The target is a YcfA family protein.

Target sequence: MSKLPVVSGKELVNALEKVGFVVVRQKGSHVSLQKITSEGTYRTVVPLHTKLAKGTLLDILHQTGLSKEELIDLL

Starting nanobody (VHH), numbered sequentially along the chain: QLQLVESGGGLVQAGGSLRLSCTASGSWEIMGWFRQGPGKEREFVAVISRENGSTYYVDSVKGRFTISRDNAKNTLYLQMNSLKSEDTAVYYCAAQVYIGGKFYPYWGKGTRVTVSS

In silico complex, binder last:
């Protein structure tokens, strides 16, 4: 059982930027990111909390297609 | 009804430079360049966001290619420097299109870049 990391919103944004996501807008404490692929566009919104709730992180991993292992490698 | 028109491709010697352009006829939040080399699948090259100017590049072009945009002209650019034979490809401008509740990349018709040694 791999452990879900404890990350900040800023750390998650940085990790997503390493795999082709770009910030498309920021509204307050929320950052919208998108990635264009040959198969479609991935979209997510990352709250800039100092510690993301585990449910929020899991939702973002689902939306972006990242596995827990891939995220760990990008931190 | 986004339309994308690429230009600027051509034949260039290794080590040379080309600048590609892509003019869009509609609104976009994110645009980029993909390329397809002979016998290869279409691969990502670079992307830029309209509002923030944030960029991302595939590792093989970092430091050699620069993506940029001119929002007033609704035009995307790819400056390609230090070209190598492996950069030979048809280069496609891409943006997302929303159709029937789904997002799809829309492609231009492409512009051919040939890098000779």
């Amino acid at each position: 059982m791999s452990k879900l990391p404890v990350v900040s919103g800023k750390e998650l944004v940085n990790a997503l930027e390493k795999v082709g996501f770009v910030v498309v807008r920021q509204k307050g404490s929320h950052v919208s990111l998108q990635k264009i692929t040959s198969e479609g566009t991935y979209r997510t919104v990352v709250p800039l909390h100092t510690k993301l709730a585990k449910g929020t992180l899991l939702d973002i991993l689902h939306q972006t297609g990242l596995s827990k292992e891939e995220l760990i490698d990008l931190l | 009804q986004l339309q994308l028109v690429e230009s600027g491709g051509g034949l260039v010697q290794a080590g040379g430079s080309l600048r590609l352009s892509c003019t869009a006829s509609g609104s976009w939040e994110i645009m980029g360049w993909f390329r397809q080399g002979p016998g290869k699948e279409r691969e990502f090259v670079a992307v830029i966001s309209r509002e923030n100017g944030s960029t991302y590049y595939v590792d093989s072009v970092k430091g050699r290619f620069t993506i940029s945009r001119d929002n007033a002209k609704n035009t995307l650019y790819l400056q390609m420097n230090s070209l190598k034979s492996e950069d030979t490809a048809v280069y496609y401008c891409a943006a997302q299109v929303y159709i029937g509740g789904k997002f799809y990349p829309y492609w231009g018709k492409g512009t051919r870049v040939t890098v000779s040694s």

All structures and binding effects described here come from model predictions, and none is an experimental result.

## Step 1: I30T and E51L

With the mutations I30T and E51L, the binder ranks worse than the start, which remains the working design. Binder I30 originally rests against target V22 and Q34, while E51 only grazes target V24. The variant cannot be placed reliably on the target. Threonine may weaken a nonpolar contact, but its effect cannot be separated from that of E51L.

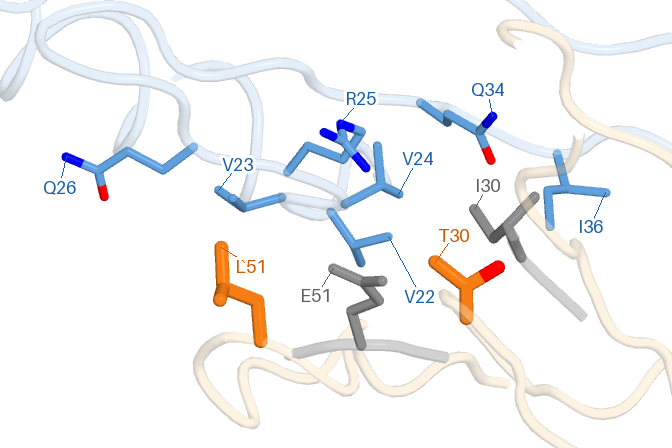
I30T and E51L near target V22, V24 and Q34, with old side chains in gray, new ones in orange and target residues in blue. Throughout, dashed lines are the polar contacts of just the one model drawn; the text goes by what most predictions agree on, which may be fewer bonds.

## Step 2: V47W and F103Y

Combining V47W with F103Y sends computed binding sharply down. Binder V47 lies just within reach of target G20 and V22, and F103 leans on target R43. No dependable complex is predicted for the variant. Tryptophan may be too large for the space at 47, though neither mutation is tested alone.

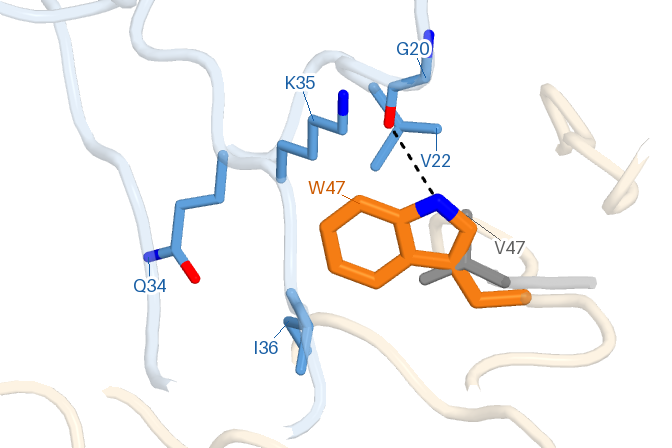
V47W beside target G20, V22 and I36.

## Step 3: P105E

The predicted effect of P105E is negative. Neither proline nor glutamate holds a stable contact with the target, but the interface shifts elsewhere. Binder E29 loses its salt bridge to target R25 and its hydrogen bond to Q34, and binder F34 leaves target T37. New contacts from binder E51, N52 and Y98 to target V23, E17 and R25, respectively, apparently do not compensate.

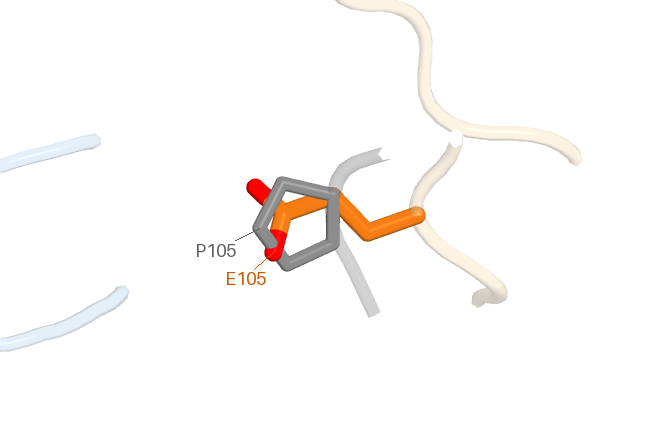
P105E, with the old binder laid onto the new pose and no target residue near enough to draw.

## Step 4: P105Q

P105Q ranks far better than the start and becomes the working design. Where proline has no lasting contact, glutamine fits against target I36 and G40 and forms hydrogen bonds with T41 and the backbone of T37. Glutamate is similar in size, so reach alone is an unlikely explanation. The neutral amide, which can both donate and accept hydrogen bonds, probably suits these strand residues better.

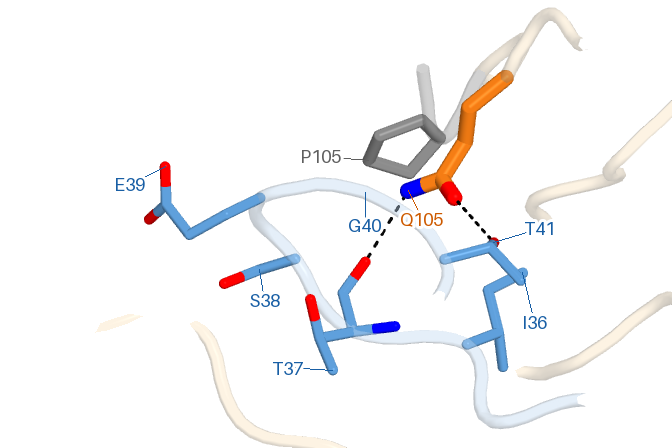
P105Q with target I36, T37, G40 and T41.

## Step 5: E29I

Computed binding goes up with E29I, and the mutation joins P105Q in the working design. The binder trades a salt bridge to target R25 and a hydrogen bond to Q34 for nonpolar contact with V24. Binder V47 also settles against target V22, while I30 loses contact with target Q34. Exposed polar pairs compete with water, so covering a valine may be worth more here.

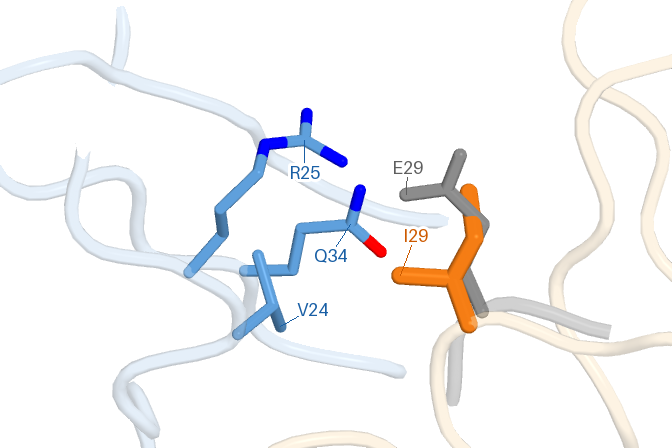
E29I near target V24, R25 and Q34.

## Step 6: I29H and S54T

Together, I29H and S54T have a strongly negative predicted effect. In the working design, I29 covers target V24, and S54 sits against target V23 and hydrogen-bonds to its backbone. The variant's pose is uncertain. Histidine may be a poorer partner for valine, and threonine's extra methyl may crowd the strand even though the hydroxyl is retained.

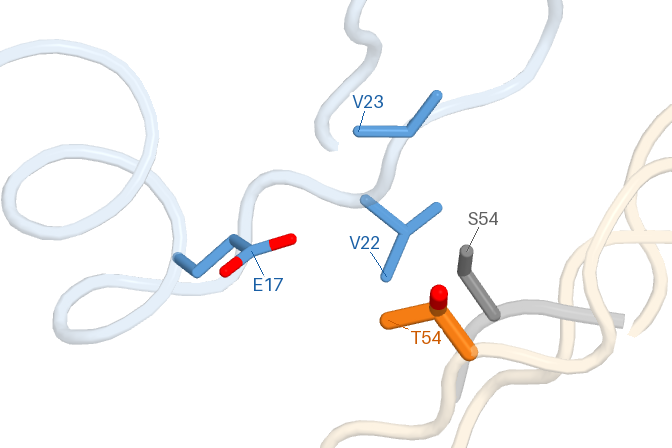
S54T beside target E17, V22 and V23.

## Step 7: A95R

A95R ranks far worse. The binder's alanine just brushes target I36, and arginine finds no consistent partner. Binder I29 and S49 lose their packing against target V24, and V47 leaves target V22. Instead, binder I30 and S49 meet V22, and I30 also reaches target Q34. This rearrangement suggests that a long, charged side chain at 95 disturbs how the nonpolar surfaces fit.

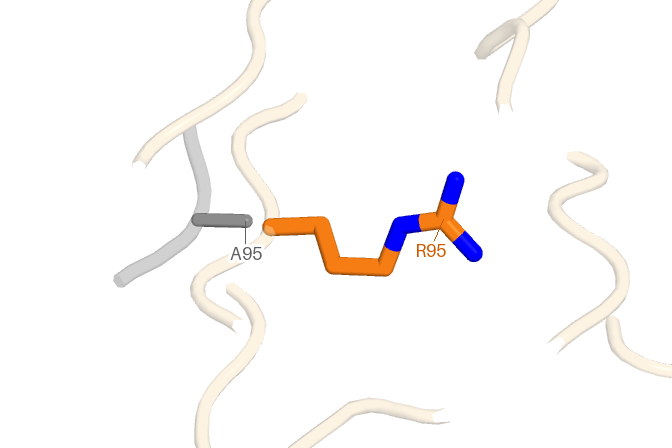
A95R, with no target residue close enough to be shown.

## Step 8: S54V and Y56L

Computed binding drops steeply with S54V and Y56L. Binder S54 and Y56 hydrogen-bond to the target backbone at V23 and K18, respectively, and the tyrosine lies across target K18, V19 and G20. Both replacements touch target V22, and leucine still reaches G20, but neither side chain can hydrogen-bond.

Binder S49 also loses its bond to the V23 backbone, although Q96 gains one to target Q34. The lost backbone bonds are a plausible cause, with each mutation's share unknown.

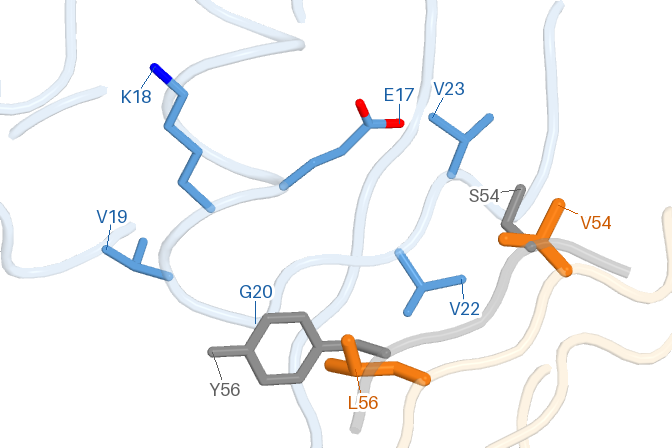
Y56L and S54V with target K18, G20, V22 and V23.

## Step 9: E51L and S54L

The variant carrying E51L and S54L ranks far worse. In the working design, E51 lies against target R25 and S54 bonds to the target's V23 backbone. The leucines remove both a negative charge near arginine and a small hydrogen-bonding group. Either loss could matter, and there is no trustworthy pose to distinguish them.

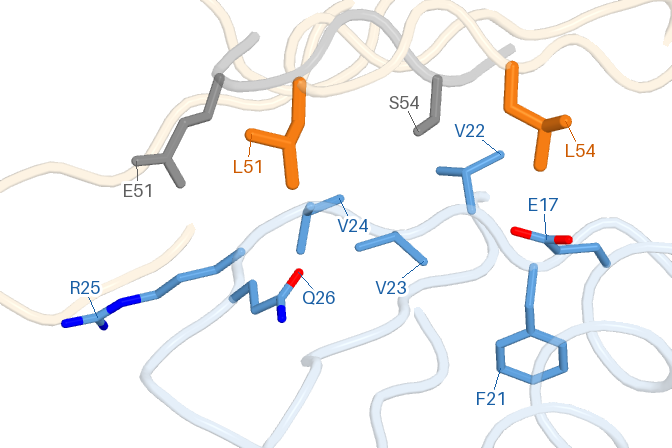
S54L and E51L along target V22, V23, V24 and R25.

## Step 10: V47S and Y56W

For V47S with Y56W, the predicted effect is negative. Serine only skims target V22 and I36, which valine contacts well. Tryptophan spreads over target E17 through G20 but lacks tyrosine's hydrogen bond to the K18 backbone. Binder S54 also loses its backbone bond, and I30 shifts from target V24 to V22 and Q34. Broader aromatic coverage does not appear to offset these combined losses.

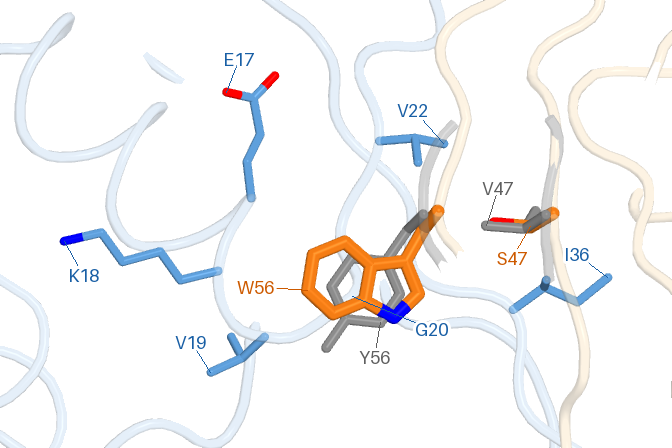
Y56W and V47S near target E17, K18, V22 and I36.

## Step 11: S49D and Q105A

S49D and Q105A bring computed binding down by a large margin. Binder S49 normally touches target V24 and hydrogen-bonds to the V23 backbone, while Q105 bonds to target T37 and T41. The variant has no reliable placement. Alanine cannot supply glutamine's side-chain bonds, and aspartate would put a charge close to the target strand, so both sites may suffer.

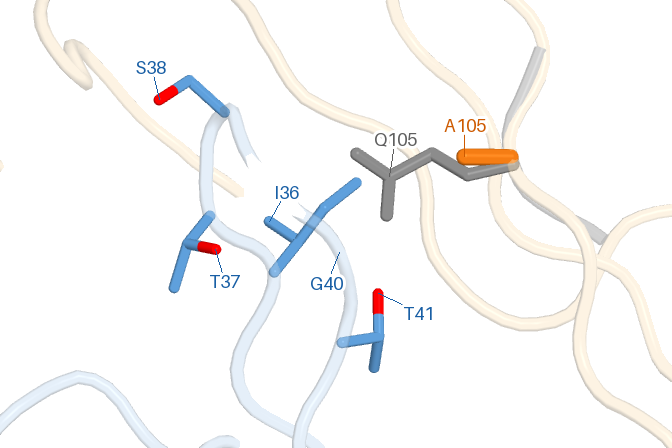
Q105A near target I36, T37 and T41, with the variant laid onto the earlier design's pose.

## Step 12: S49I and Q105H

At the same positions, S49I and Q105H rank far worse than the working design. Isoleucine removes the hydroxyl beside target V23. Histidine can hydrogen-bond, but its rigid ring may not reach target T37 and T41 as glutamine does. With the pose again unresolved, these explanations rest on the old contacts.

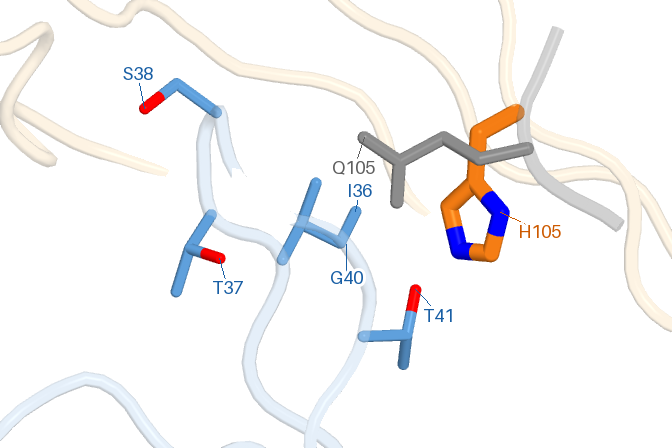
Q105H beside target I36, T37, G40 and T41.

## Step 13: I30M and S54L

Pairing I30M with S54L has a large negative predicted effect and leaves the binding geometry uncertain. Methionine replaces a branched binder side chain that touches target V24 and I36, and leucine removes the serine that bonds to target V23. Both variants containing S54L fare badly, which casts suspicion on it, but each has a second mutation.

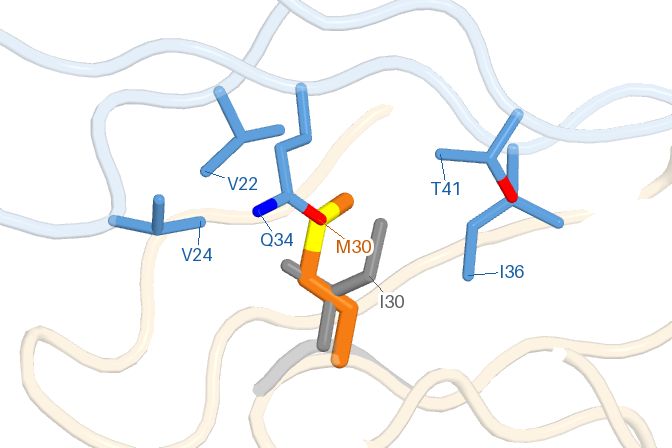
I30M among target V22, V24, Q34 and I36.

## Step 14: I29L and V47L

With I29L and V47L, computed binding falls far below that of the working design. Binder I29 contacts target V24, and V47 spans target V22 and I36. No convincing pose emerges for the leucines. Both mutations preserve nonpolar character while moving the branch point outward, so shape probably matters at one or both positions.

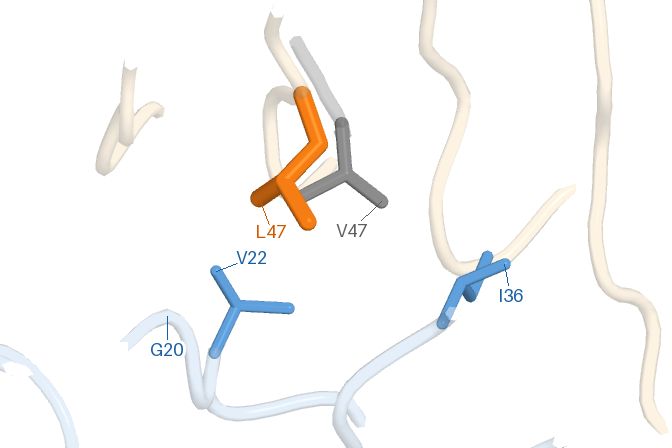
V47L near target G20, V22 and I36.

## Step 15: F103I

F103I ranks worse. Isoleucine keeps the contact with target R43 and adds T41, and binder S54 and Q96 gain contacts too. However, binder V47 separates from target V22, S54 loses its bond to target V23, and Q105 moves off target G40. A flat aromatic ring may suit the arginine better and help keep the binder aligned.

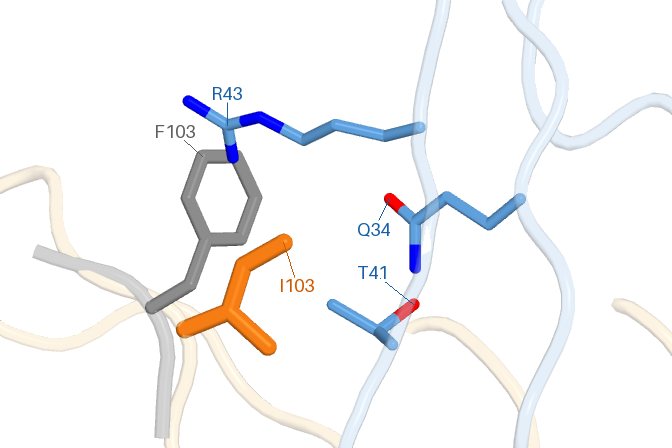
F103I with target Q34, T41 and R43.

## Step 16: E51R

The predicted effect of E51R is strongly negative. Binder E51 rests against target R25, so the mutation would bring two positive charges together. Repulsion or added bulk is a reasonable explanation, although the variant's position is too uncertain to confirm either.

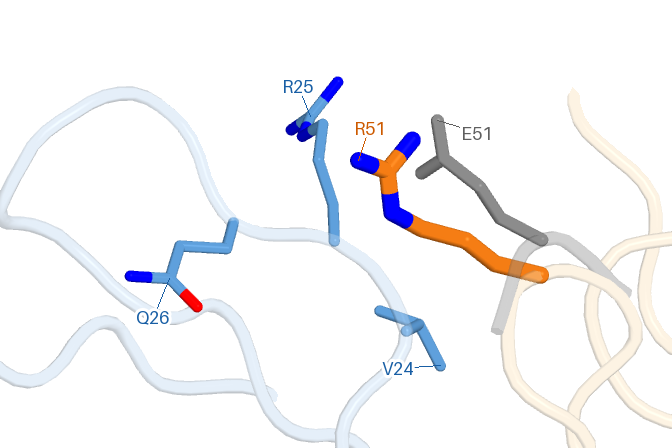
E51R beside target V24, R25 and Q26.

## Step 17: Q96E and Q105R

Q96E with Q105R leaves computed binding essentially unchanged, and neither is kept. Binder E96 retains the hydrogen bond to target T41 and adds a salt bridge to R43. Binder R105 bonds to target T41 and the backbones of T37 and G40, but lacks glutamine's packing against I36 and G40.

Elsewhere, binder I30 and S54 gain contact with target V22, while I29 leaves target V24, W107 leaves target S38, and S54 loses its backbone bond. The gains and losses may cancel.

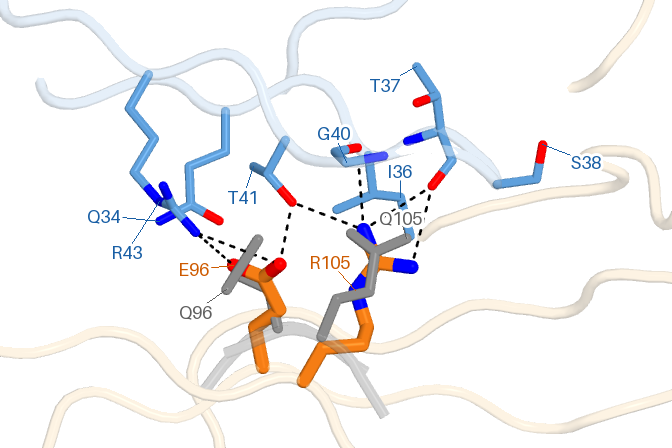
Q105R and Q96E with target T37, G40, T41 and R43.

## Step 18: N52V and F103Y

N52V and F103Y together rank better, and both enter the working design. Binder N52 has only glancing contact with target V23 and V24, whereas valine sits against V23. Tyrosine preserves the aromatic contact with target R43, and binder S54 adds contact with target V22.

The added packing may explain the gain, but neither mutation is isolated. Since tyrosine is acceptable here, V47W becomes the likelier source of the drop in step 2.

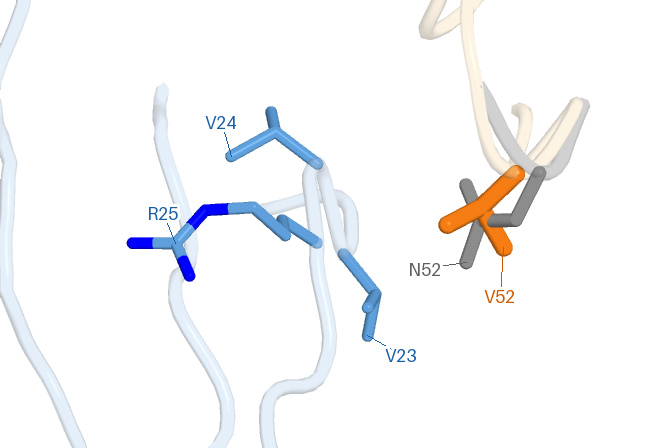
N52V near target V23, V24 and R25.

## Step 19: Q96D and I99D

The predicted effect of Q96D with I99D is about neutral, so the working design stands. Binder D96 keeps the contacts with target T41 and forms a salt bridge to R43, while position 99 has no persistent contact before or after. Binder F44 and Q105 both lose contact with target I36. As in step 17, a variant with this salt bridge shows no net advantage.

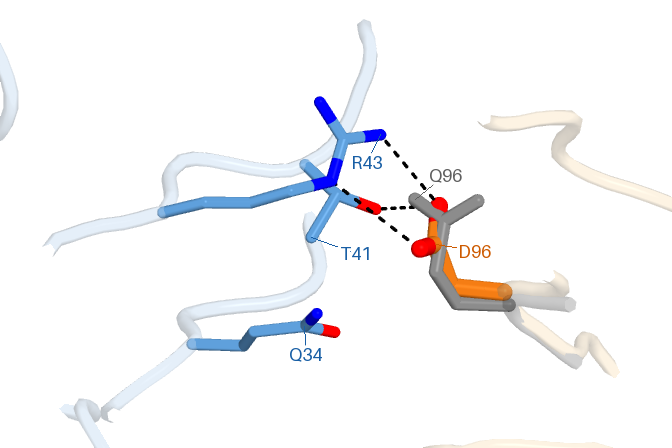
Q96D beside target Q34, T41 and R43.

## The final design

The best design overall comes from step 18 and carries E29I, N52V, F103Y and P105Q. It ranks far better than the start, and its interface is predicted with confidence.

Final sequence: QLQLVESGGGLVQAGGSLRLSCTASGSWIIMGWFRQGPGKEREFVAVISREVGSTYYVDSVKGRFTISRDNAKNTLYLQMNSLKSEDTAVYYCAAQVYIGGKYYQYWGKGTRVTVSS

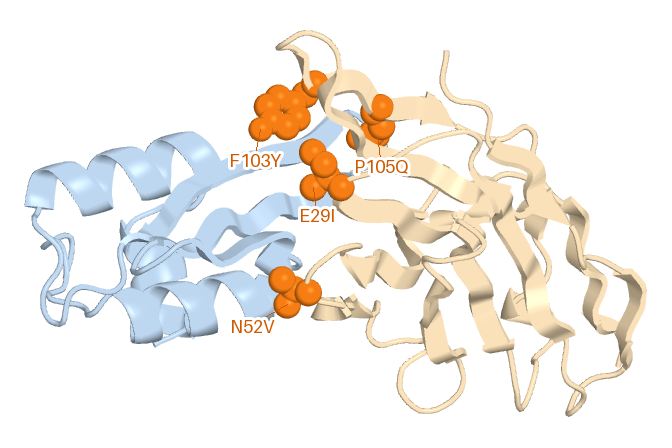
The final complex, with the target in pale blue, the binder in pale orange and side chains that differ from the start as orange spheres.

## What this target wants from a binder

The predictions favor closely fitted nonpolar side chains over target V22, V23, V24 and I36. Binder I29, I30, V47 and V52 supply these, with F34 and F44 also covering I36 and W107 meeting target S38.

They also favor hydrogen bonds to the target backbone. Glutamine at binder 105, bonding to the T37 backbone and to T41, gives the clearest single gain. Small serines at 49 and 54 reach target V23, and tyrosine at 56 reaches target K18. Every variant replacing one of these three ranks worse, though always with two mutations present. Near target T41 and R43, the preference is for a hydrogen-bonding residue at binder 96 and an aromatic ring at 103.

The predictions argue against arginine at binder 51 or 95, glutamate at 29 or 105, and isoleucine at 103. Paired mutations also suggest caution in enlarging or shrinking V47. Salt bridges to target R25 or R43 bring no clear predicted benefit in these variants, so nonpolar fit and backbone hydrogen bonds deserve priority.